An arginine sits on a helix of a heavy metal transporter from Pseudomonadota, offering a binder both a positive charge and a long hydrocarbon stem to lean against. Beside that helix runs a strand with acidic side chains and an exposed backbone edge. Together they formed the target site for the nanobody described here.

Target sequence: MYSFNVHGIGCGTCVRKITAAINNFDDEAVVEVDVAGGVVGVDSELEPREIRRVIEDAGYAVSAGAGAAQ

Starting nanobody: QVQLQESGGGLVQTGGSLRLSCKASGRTDNIDTMAWSRQAPGKQREFVASIRVGDGATYYSGSVKGRFTVSRDNAKETVYLQMNDLKPEDSAVYYCAALVIRVTGTIYIAAIYWGRGTQVTVSS

Predicted complex (target, then binder):
């Protein structure tokens, strides 16, 4: 699982959007969102750079240094 | 875990109608949204329609809006796709999907489960 610091997440809508966006590229992906902490965890076979790009293309800014494995 | 079973696909003439069904079973109590997507040969899978379980809100892709209607029977854990005015470009394998969201404190855990698909073929 890779963790990303993501800006602009404040409700369940972002969970739906991010999960759907990741699933377009990995249909077995699991997404974990800590809304209060602004952290998105992704369990996927995609590489961290690909996950970051997908999150950004969905409309959410991702902080530098994101994608650390947990 | 959620299992999805699609049915109702088949061969239909241009201008015709078809109704797809998708029954959800297993751990269905955390389903947030049920959706239909489709994939034609040589194309990427594309979103068709969705329905939110909580408030019944529906969403449609531009290519099907006005022709397709998604609905849900809460008692049967079944979602439907009514497809009217069908065109050859609607031919595809149609997949049912369920977005499951679990909430623990401030943490949301989400996954999408997919059915096996049902073929829709629209002849000229």
């Amino acid at each position: 699982m890779y963790s990303f610091n993501v800006h602009g997440i404040g409700c369940g809508t972002c969970v739906r959007k991010i999960t759907a966006a990741i699933n377009n590229f990995d249909d077995e992906a699991v997404v974990e969102v800590d809304v209060a902490g602004g952290v998105v965890g992704v369990d996927s076979e995609l590489e961290p750079r690909e996950i970051r790009r997908v999150i950004e293309d969905a409309g959410y800014a991702v902080s530098a240094g994101a994608g650390a494995a947990q | 875990q959620v299992q999805l079973q699609e049915s109702g696909g088949g061969l239909v003439q241009t201008g015709g109608s078809l109704r797809l069904s998708c029954k959800a079973s297993g751990r269905t109590d955390n389903i947030d949204t049920m959706a239909w997507s489709r994939q034609a040969p040589g194309k990427q899978r594309e979103f068709v329609a969705s329905i939110r379980v909580g408030d019944g809100a529906t969403y449609y892709s531009g290519s099907v809006k006005g022709r397709f209607t998604v609905s849900r029977d809460n008692a049967k854990e079944t979602v439907y796709l009514q497809m009217n005015d069908l065109k050859p470009e609607d031919s595809a394998v149609y997949y049912c999907a369920a977005l499951v969201i679990r909430v623990t404190g401030t943490i949301y855990i989400a996954a999408i489960y997919w059915g096996r698909g049902t073929q829709v073929t629209v002849s000229s």

Nothing was measured at the bench: every structure and outcome below is a computational prediction. Residues are numbered sequentially along each chain, not by an antibody scheme.

In the starting design, the target's arginine, R16, formed a salt bridge with the nanobody's D32 and lay against its R52 and L99. The nanobody's CDR3 loop ran along the target strand, with T106, Y108 and A110 making backbone hydrogen bonds to target V35, V33 and V31, respectively. Nanobody I112 and W114 met the helix around N23, and framework R45 paired with target D27. Each mutant was built on, and compared with, the best design so far.

## Mutant 1: T58 in CDR2

The substitution T58->E was predicted to be neutral and was not kept. Neither threonine nor glutamate made lasting contact with the target, so the added charge probably had little to act on.

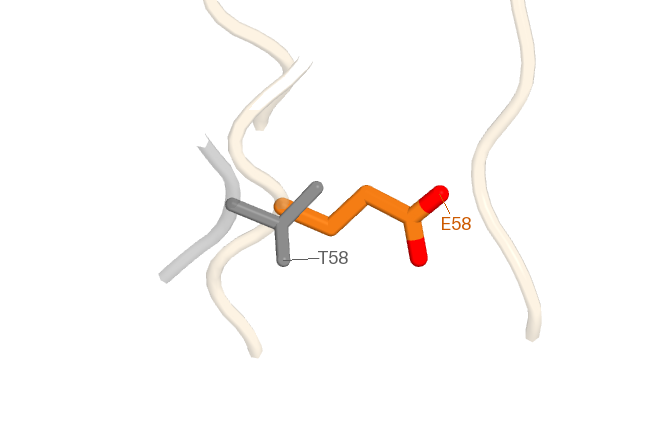
T58->E, with the old side chain in gray and the new in orange; target residues, blue in other close-ups, are too distant to appear. Each close-up shows one of several predicted models, with close polar atoms joined by dashes; only those that persist from model to model count as bonds in the text.

## Mutant 2: an amide at position 32

With D32->N, the nanobody was predicted to bind much worse. Asparagine is nearly the shape of aspartate but has no charge, so the salt bridge to target R16 gave way to a glancing contact. Nanobody W114 also lost its hydrogen bond and packing with target N23. Such a large effect from so similar a side chain suggested that the charge mattered.

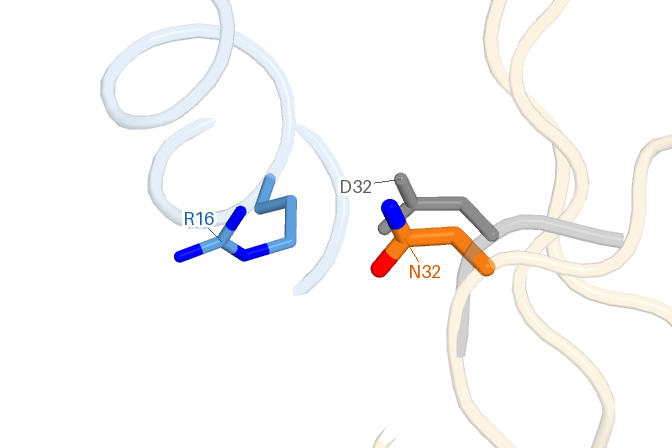
D32->N beside target R16.

## Mutant 3: lysine by the acidic strand

I107->K was expected to reduce affinity. Isoleucine had rested against target E32 and D34. Lysine kept the D34 contact and formed a salt bridge with E32, while nanobody W114 stopped packing against target N23. An exposed salt bridge often gains little over contact with water, and this one may not have repaid the loss of a branched residue well suited to a strand.

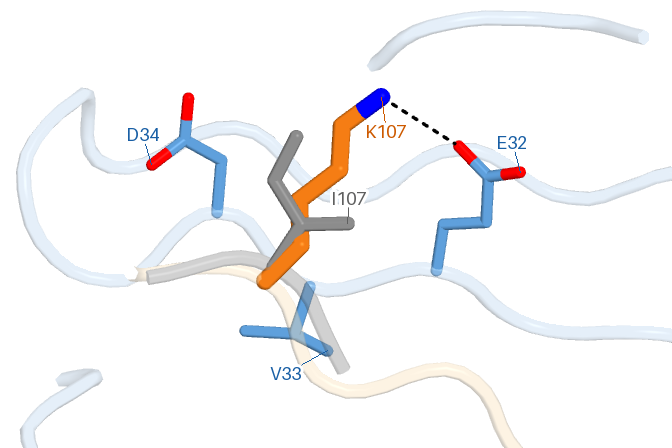
I107->K with target E32, V33 and D34.

## Mutant 4: positions 52, 99 and 108

R52->A/L99->F/Y108->P was predicted to be strongly deleterious, and the nanobody could no longer be placed reliably on the target. Previously, R52 had touched target R16, L99 had lain against R16 and T19, and Y108 had covered V15 and V35. Proline lacks both tyrosine's aromatic ring and a backbone NH, so it could also have disrupted the hydrogen bonding to target V33. This mutant alone could not show which substitution was responsible.

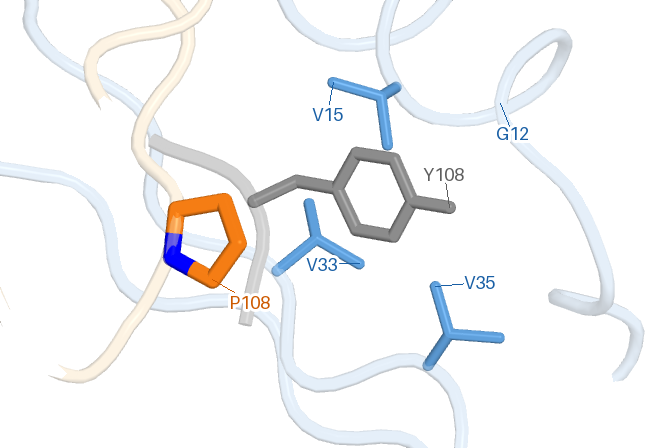
Y108->P laid onto the earlier design's pose, near target G12, V15, V33 and V35.

## Mutant 5: a change in each CDR

The combination T33->V/R52->Y/L99->S was predicted to diminish binding sharply. No dependable arrangement of the complex emerged. T33 had made no stable target contact, whereas R52 and L99 had both leaned on target R16. A small, polar serine would plausibly leave bare the helix surface that leucine had covered, though its effect could not be separated from the others.

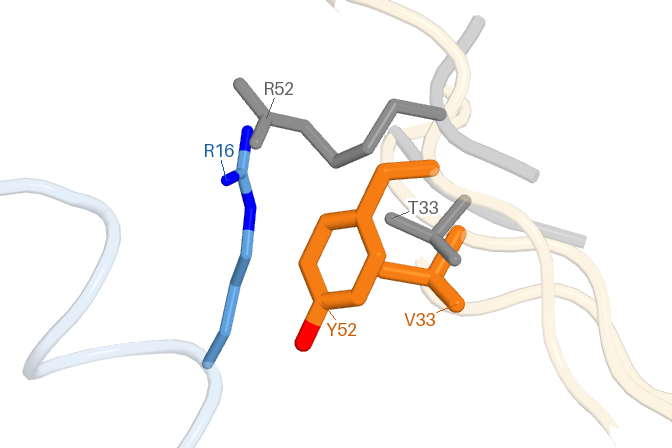
R52->Y and T33->V around target R16.

## Mutant 6: proline at position 109

I109->P was expected to reduce affinity greatly. Isoleucine had only brushed target V30, V31 and E32, yet with proline the binding mode became uncertain. The likely cause lay in the backbone: position 109 sits between nanobody Y108 and A110, both hydrogen bonded to the target strand, and proline's ring could distort that pairing.

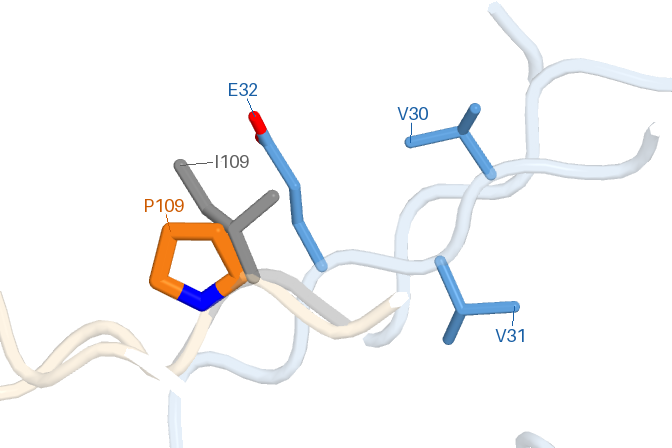
I109->P opposite target V30, V31 and E32.

## Mutant 7: threonine at position 112

I112->T was predicted to boost binding, and this mutant became the best design so far. Isoleucine had packed against target T19 and N23, while threonine made a hydrogen bond to N23. Nanobody W114 gave up its own hydrogen bond and packing with N23, and Y108 gained contact with target G12. A hydroxyl suits an asparagine partner, but the benefit may have come from the rearrangement as a whole.

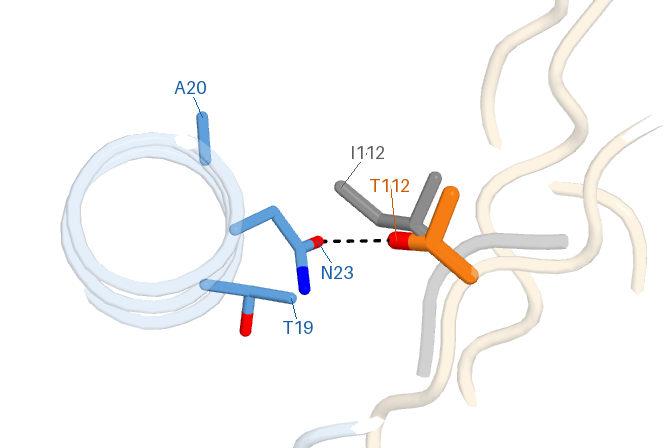
I112->T with target T19, A20 and N23.

## Mutant 8: glutamine at position 32

Added to the T112 design, D32->Q was predicted to be highly deleterious. Glutamine made no persistent target contact, so the salt bridge to R16 vanished. Nanobody R52 also stopped packing against that arginine, and a new contact between nanobody I101 and target V15 did not compensate. As with asparagine, a neutral amide seemed a poor stand-in for a carboxylate.

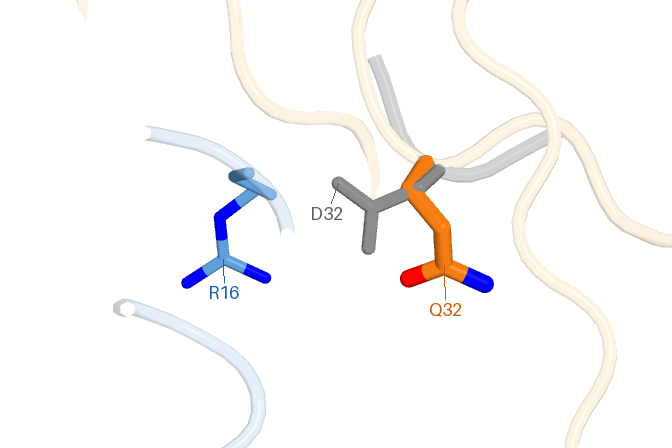
D32->Q and target R16.

## Mutant 9: positions 32, 33 and 52

A nanobody carrying D32->R/T33->N/R52->K was predicted to bind far worse. R32 did not engage the target, N33 only grazed target R16 as threonine had, and K52 kept a positive charge near R16 without the old packing. Facing an arginine with positive charges while removing its acidic partner was probably unfavorable.

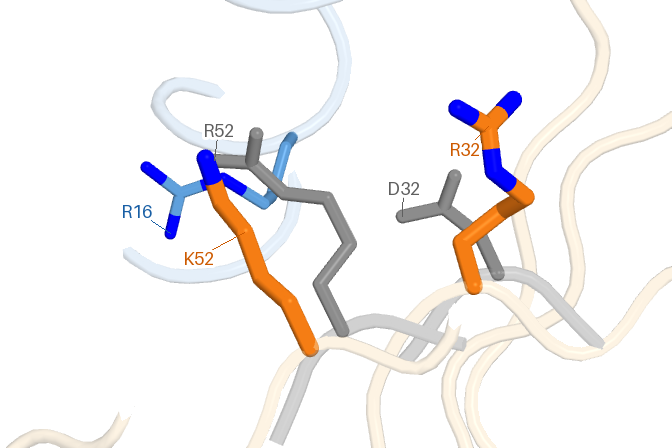
R52->K and D32->R with target R16.

## Mutant 10: positions 32, 109 and 110

D32->Q/I109->V/A110->F was expected to reduce affinity severely, and it left no trustworthy model of the complex. Glutamine at position 32 had already been costly alone. Valine merely shortened a side chain lying against target E32. Phenylalanine might have crowded the spot where alanine had fitted against target T19 while bonding to the V31 backbone, but it was never tested separately.

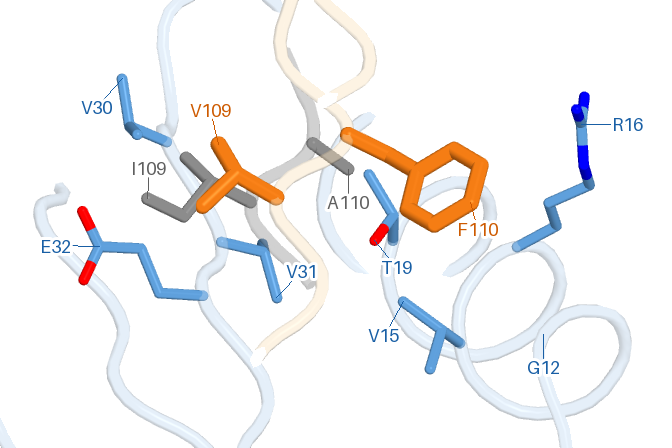
A110->F and I109->V among target residues including T19, V31 and E32.

## Mutant 11: a ring at position 99

On its own, L99->F was predicted to diminish binding greatly. Leucine had nestled against target R16 and T19, whereas the mutant found no convincing way to dock. Both side chains are hydrophobic, so the trouble was probably the size and flat shape of the ring.

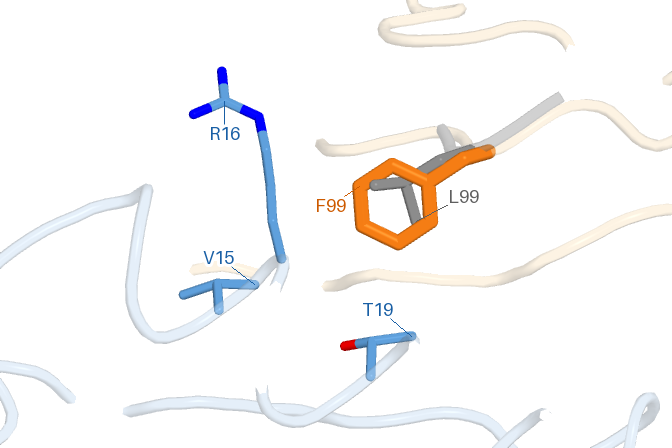
L99->F near target V15, R16 and T19.

## Mutant 12: positions 101, 109 and 112

I101->M/I109->V/T112->I was expected to enhance affinity, and all three substitutions were carried forward. Where I101 had only skimmed target V15 and R16, the longer, flexible methionine packed against both. V109 preserved the contact with target E32. The restored I112 traded threonine's hydrogen bond for packing against target T19, A20 and N23, and nanobody W114 regained its hydrogen bond to N23.

Fuller coverage of the helix was a plausible explanation, but no single substitution could take the credit. In particular, this did not establish isoleucine as preferable at position 112, since threonine had been favored when it was the only change.

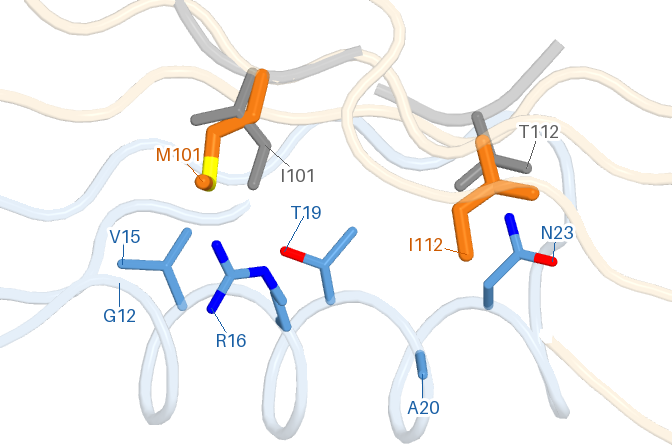
T112->I and I101->M along target V15, R16, T19, A20 and N23.

## Mutant 13: charge reversal at position 102

R102->D was predicted to be beneficial and joined the best design so far. Neither the arginine nor the aspartate at this CDR3 position touched the target consistently, so the contacts did not explain the gain.

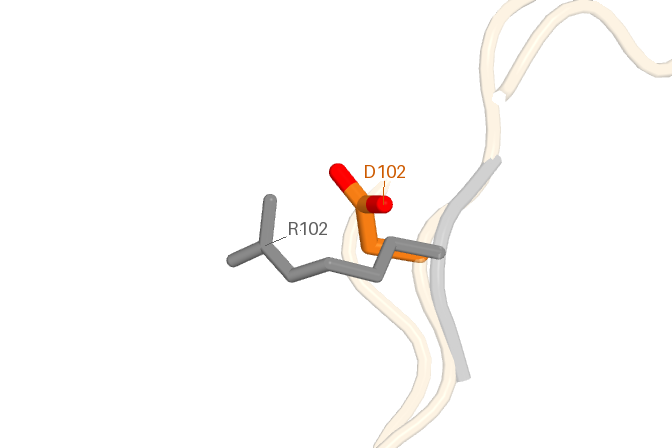
R102->D, with no target residue near enough to be drawn.

## Mutant 14: positions 32, 52 and 106

With D32->H/R52->Q/T106->N, the design was predicted to bind much worse. H32 and Q52 hardly reached target R16, and the salt bridge was gone. N106 kept the backbone bond to target V35 and the contact with A36, but lost threonine's hydrogen bond to D34. Given the earlier mutants, losing nanobody D32 could have been enough, leaving the cost of the other changes unknown.

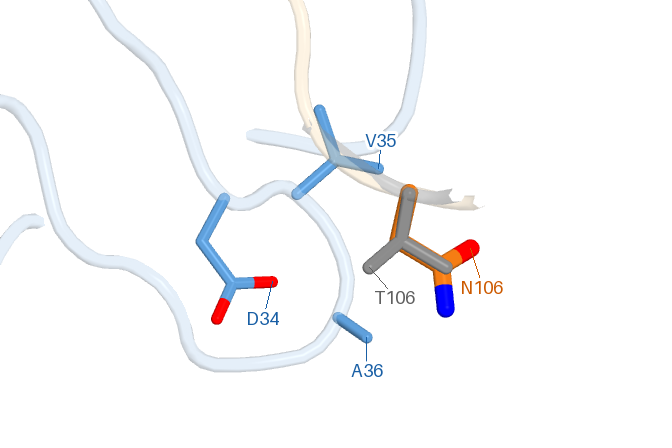
T106->N beside target D34, V35 and A36.

## Mutant 15: positions 99, 108 and 110

L99->Y/Y108->G/A110->S was predicted to be strongly deleterious, with no well-defined complex to inspect. Tyrosine put a ring at position 99, where phenylalanine had fared badly. Glycine removed the side chain that had covered target G12, V15 and V35, and probably loosened the backbone paired with V33. Serine added a hydroxyl where alanine had met target T19. Any of these could have contributed.

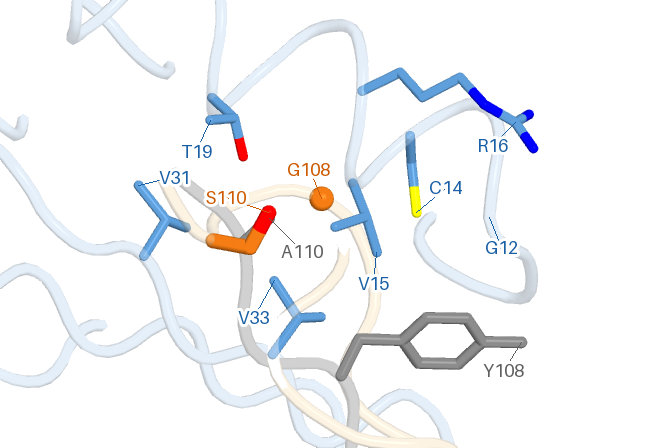
Y108->G and A110->S laid onto the earlier design's pose, with target residues including G12, V15, T19, V31 and V33.

## Mutant 16: serine at position 106

T106->S was expected to leave affinity about the same, and threonine stayed. Serine reproduced the hydrogen bond to target D34, the backbone bond to V35 and the packing against A36, suggesting that threonine's methyl group added little.

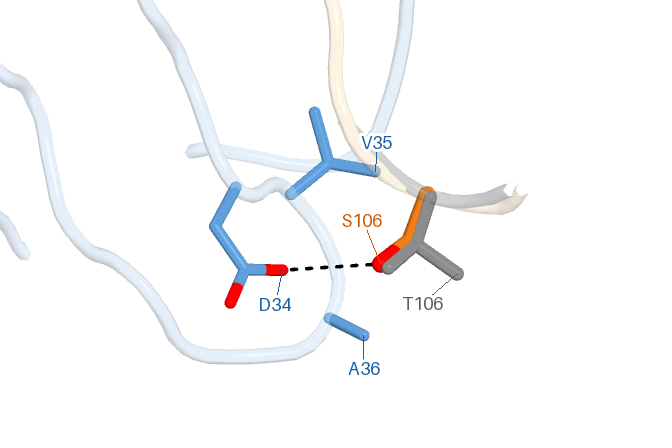
T106->S beside target D34, V35 and A36.

## The final design

The overall best was mutant 13, which was predicted to bind far better than the starting nanobody and had a confidently modelled interface. It differed from the start by I101->M/R102->D/I109->V, position 112 having returned to isoleucine.

Final nanobody: QVQLQESGGGLVQTGGSLRLSCKASGRTDNIDTMAWSRQAPGKQREFVASIRVGDGATYYSGSVKGRFTVSRDNAKETVYLQMNDLKPEDSAVYYCAALVMDVTGTIYVAAIYWGRGTQVTVSS

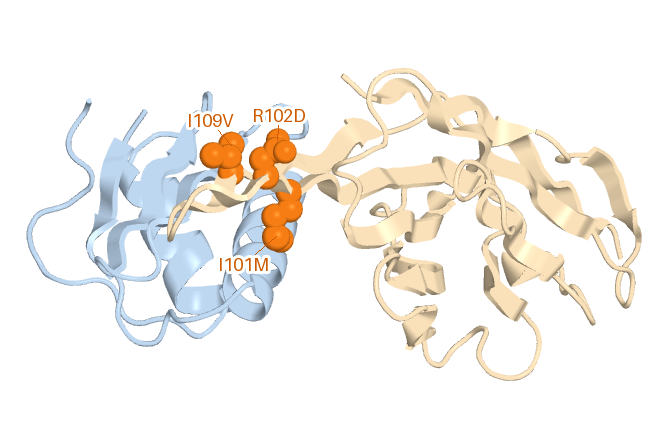
The final complex, with the target in pale blue, the nanobody in pale orange and the side chains that differ from the start as orange spheres.

## What this target wants

The predictions favored aspartate at nanobody position 32, paired with target R16, and leucine at 99, fitted against R16 and T19. Along the rest of the helix, the best design placed methionine at 101 against V15 and isoleucine at 112 against T19, A20 and N23, although a hydrogen-bonding threonine also served at 112. Nanobody R52 packed on R16 despite their like charges, but was never varied alone. Framework R45 and W114 supplied polar contacts to target D27 and N23 and were never varied at all.

Along the target strand, the favored designs kept CDR3 paired backbone to backbone, with a small hydroxyl side chain at 106, branched hydrophobic residues at 107 and 109, tyrosine at 108 and alanine at 110, the last two tested only in combinations. Aspartate was preferred to arginine at 102 for reasons that remained unclear. The predictions argued against removing the negative charge at 32, putting an aromatic ring at 99, using lysine at 107, or introducing proline into the paired stretch of CDR3.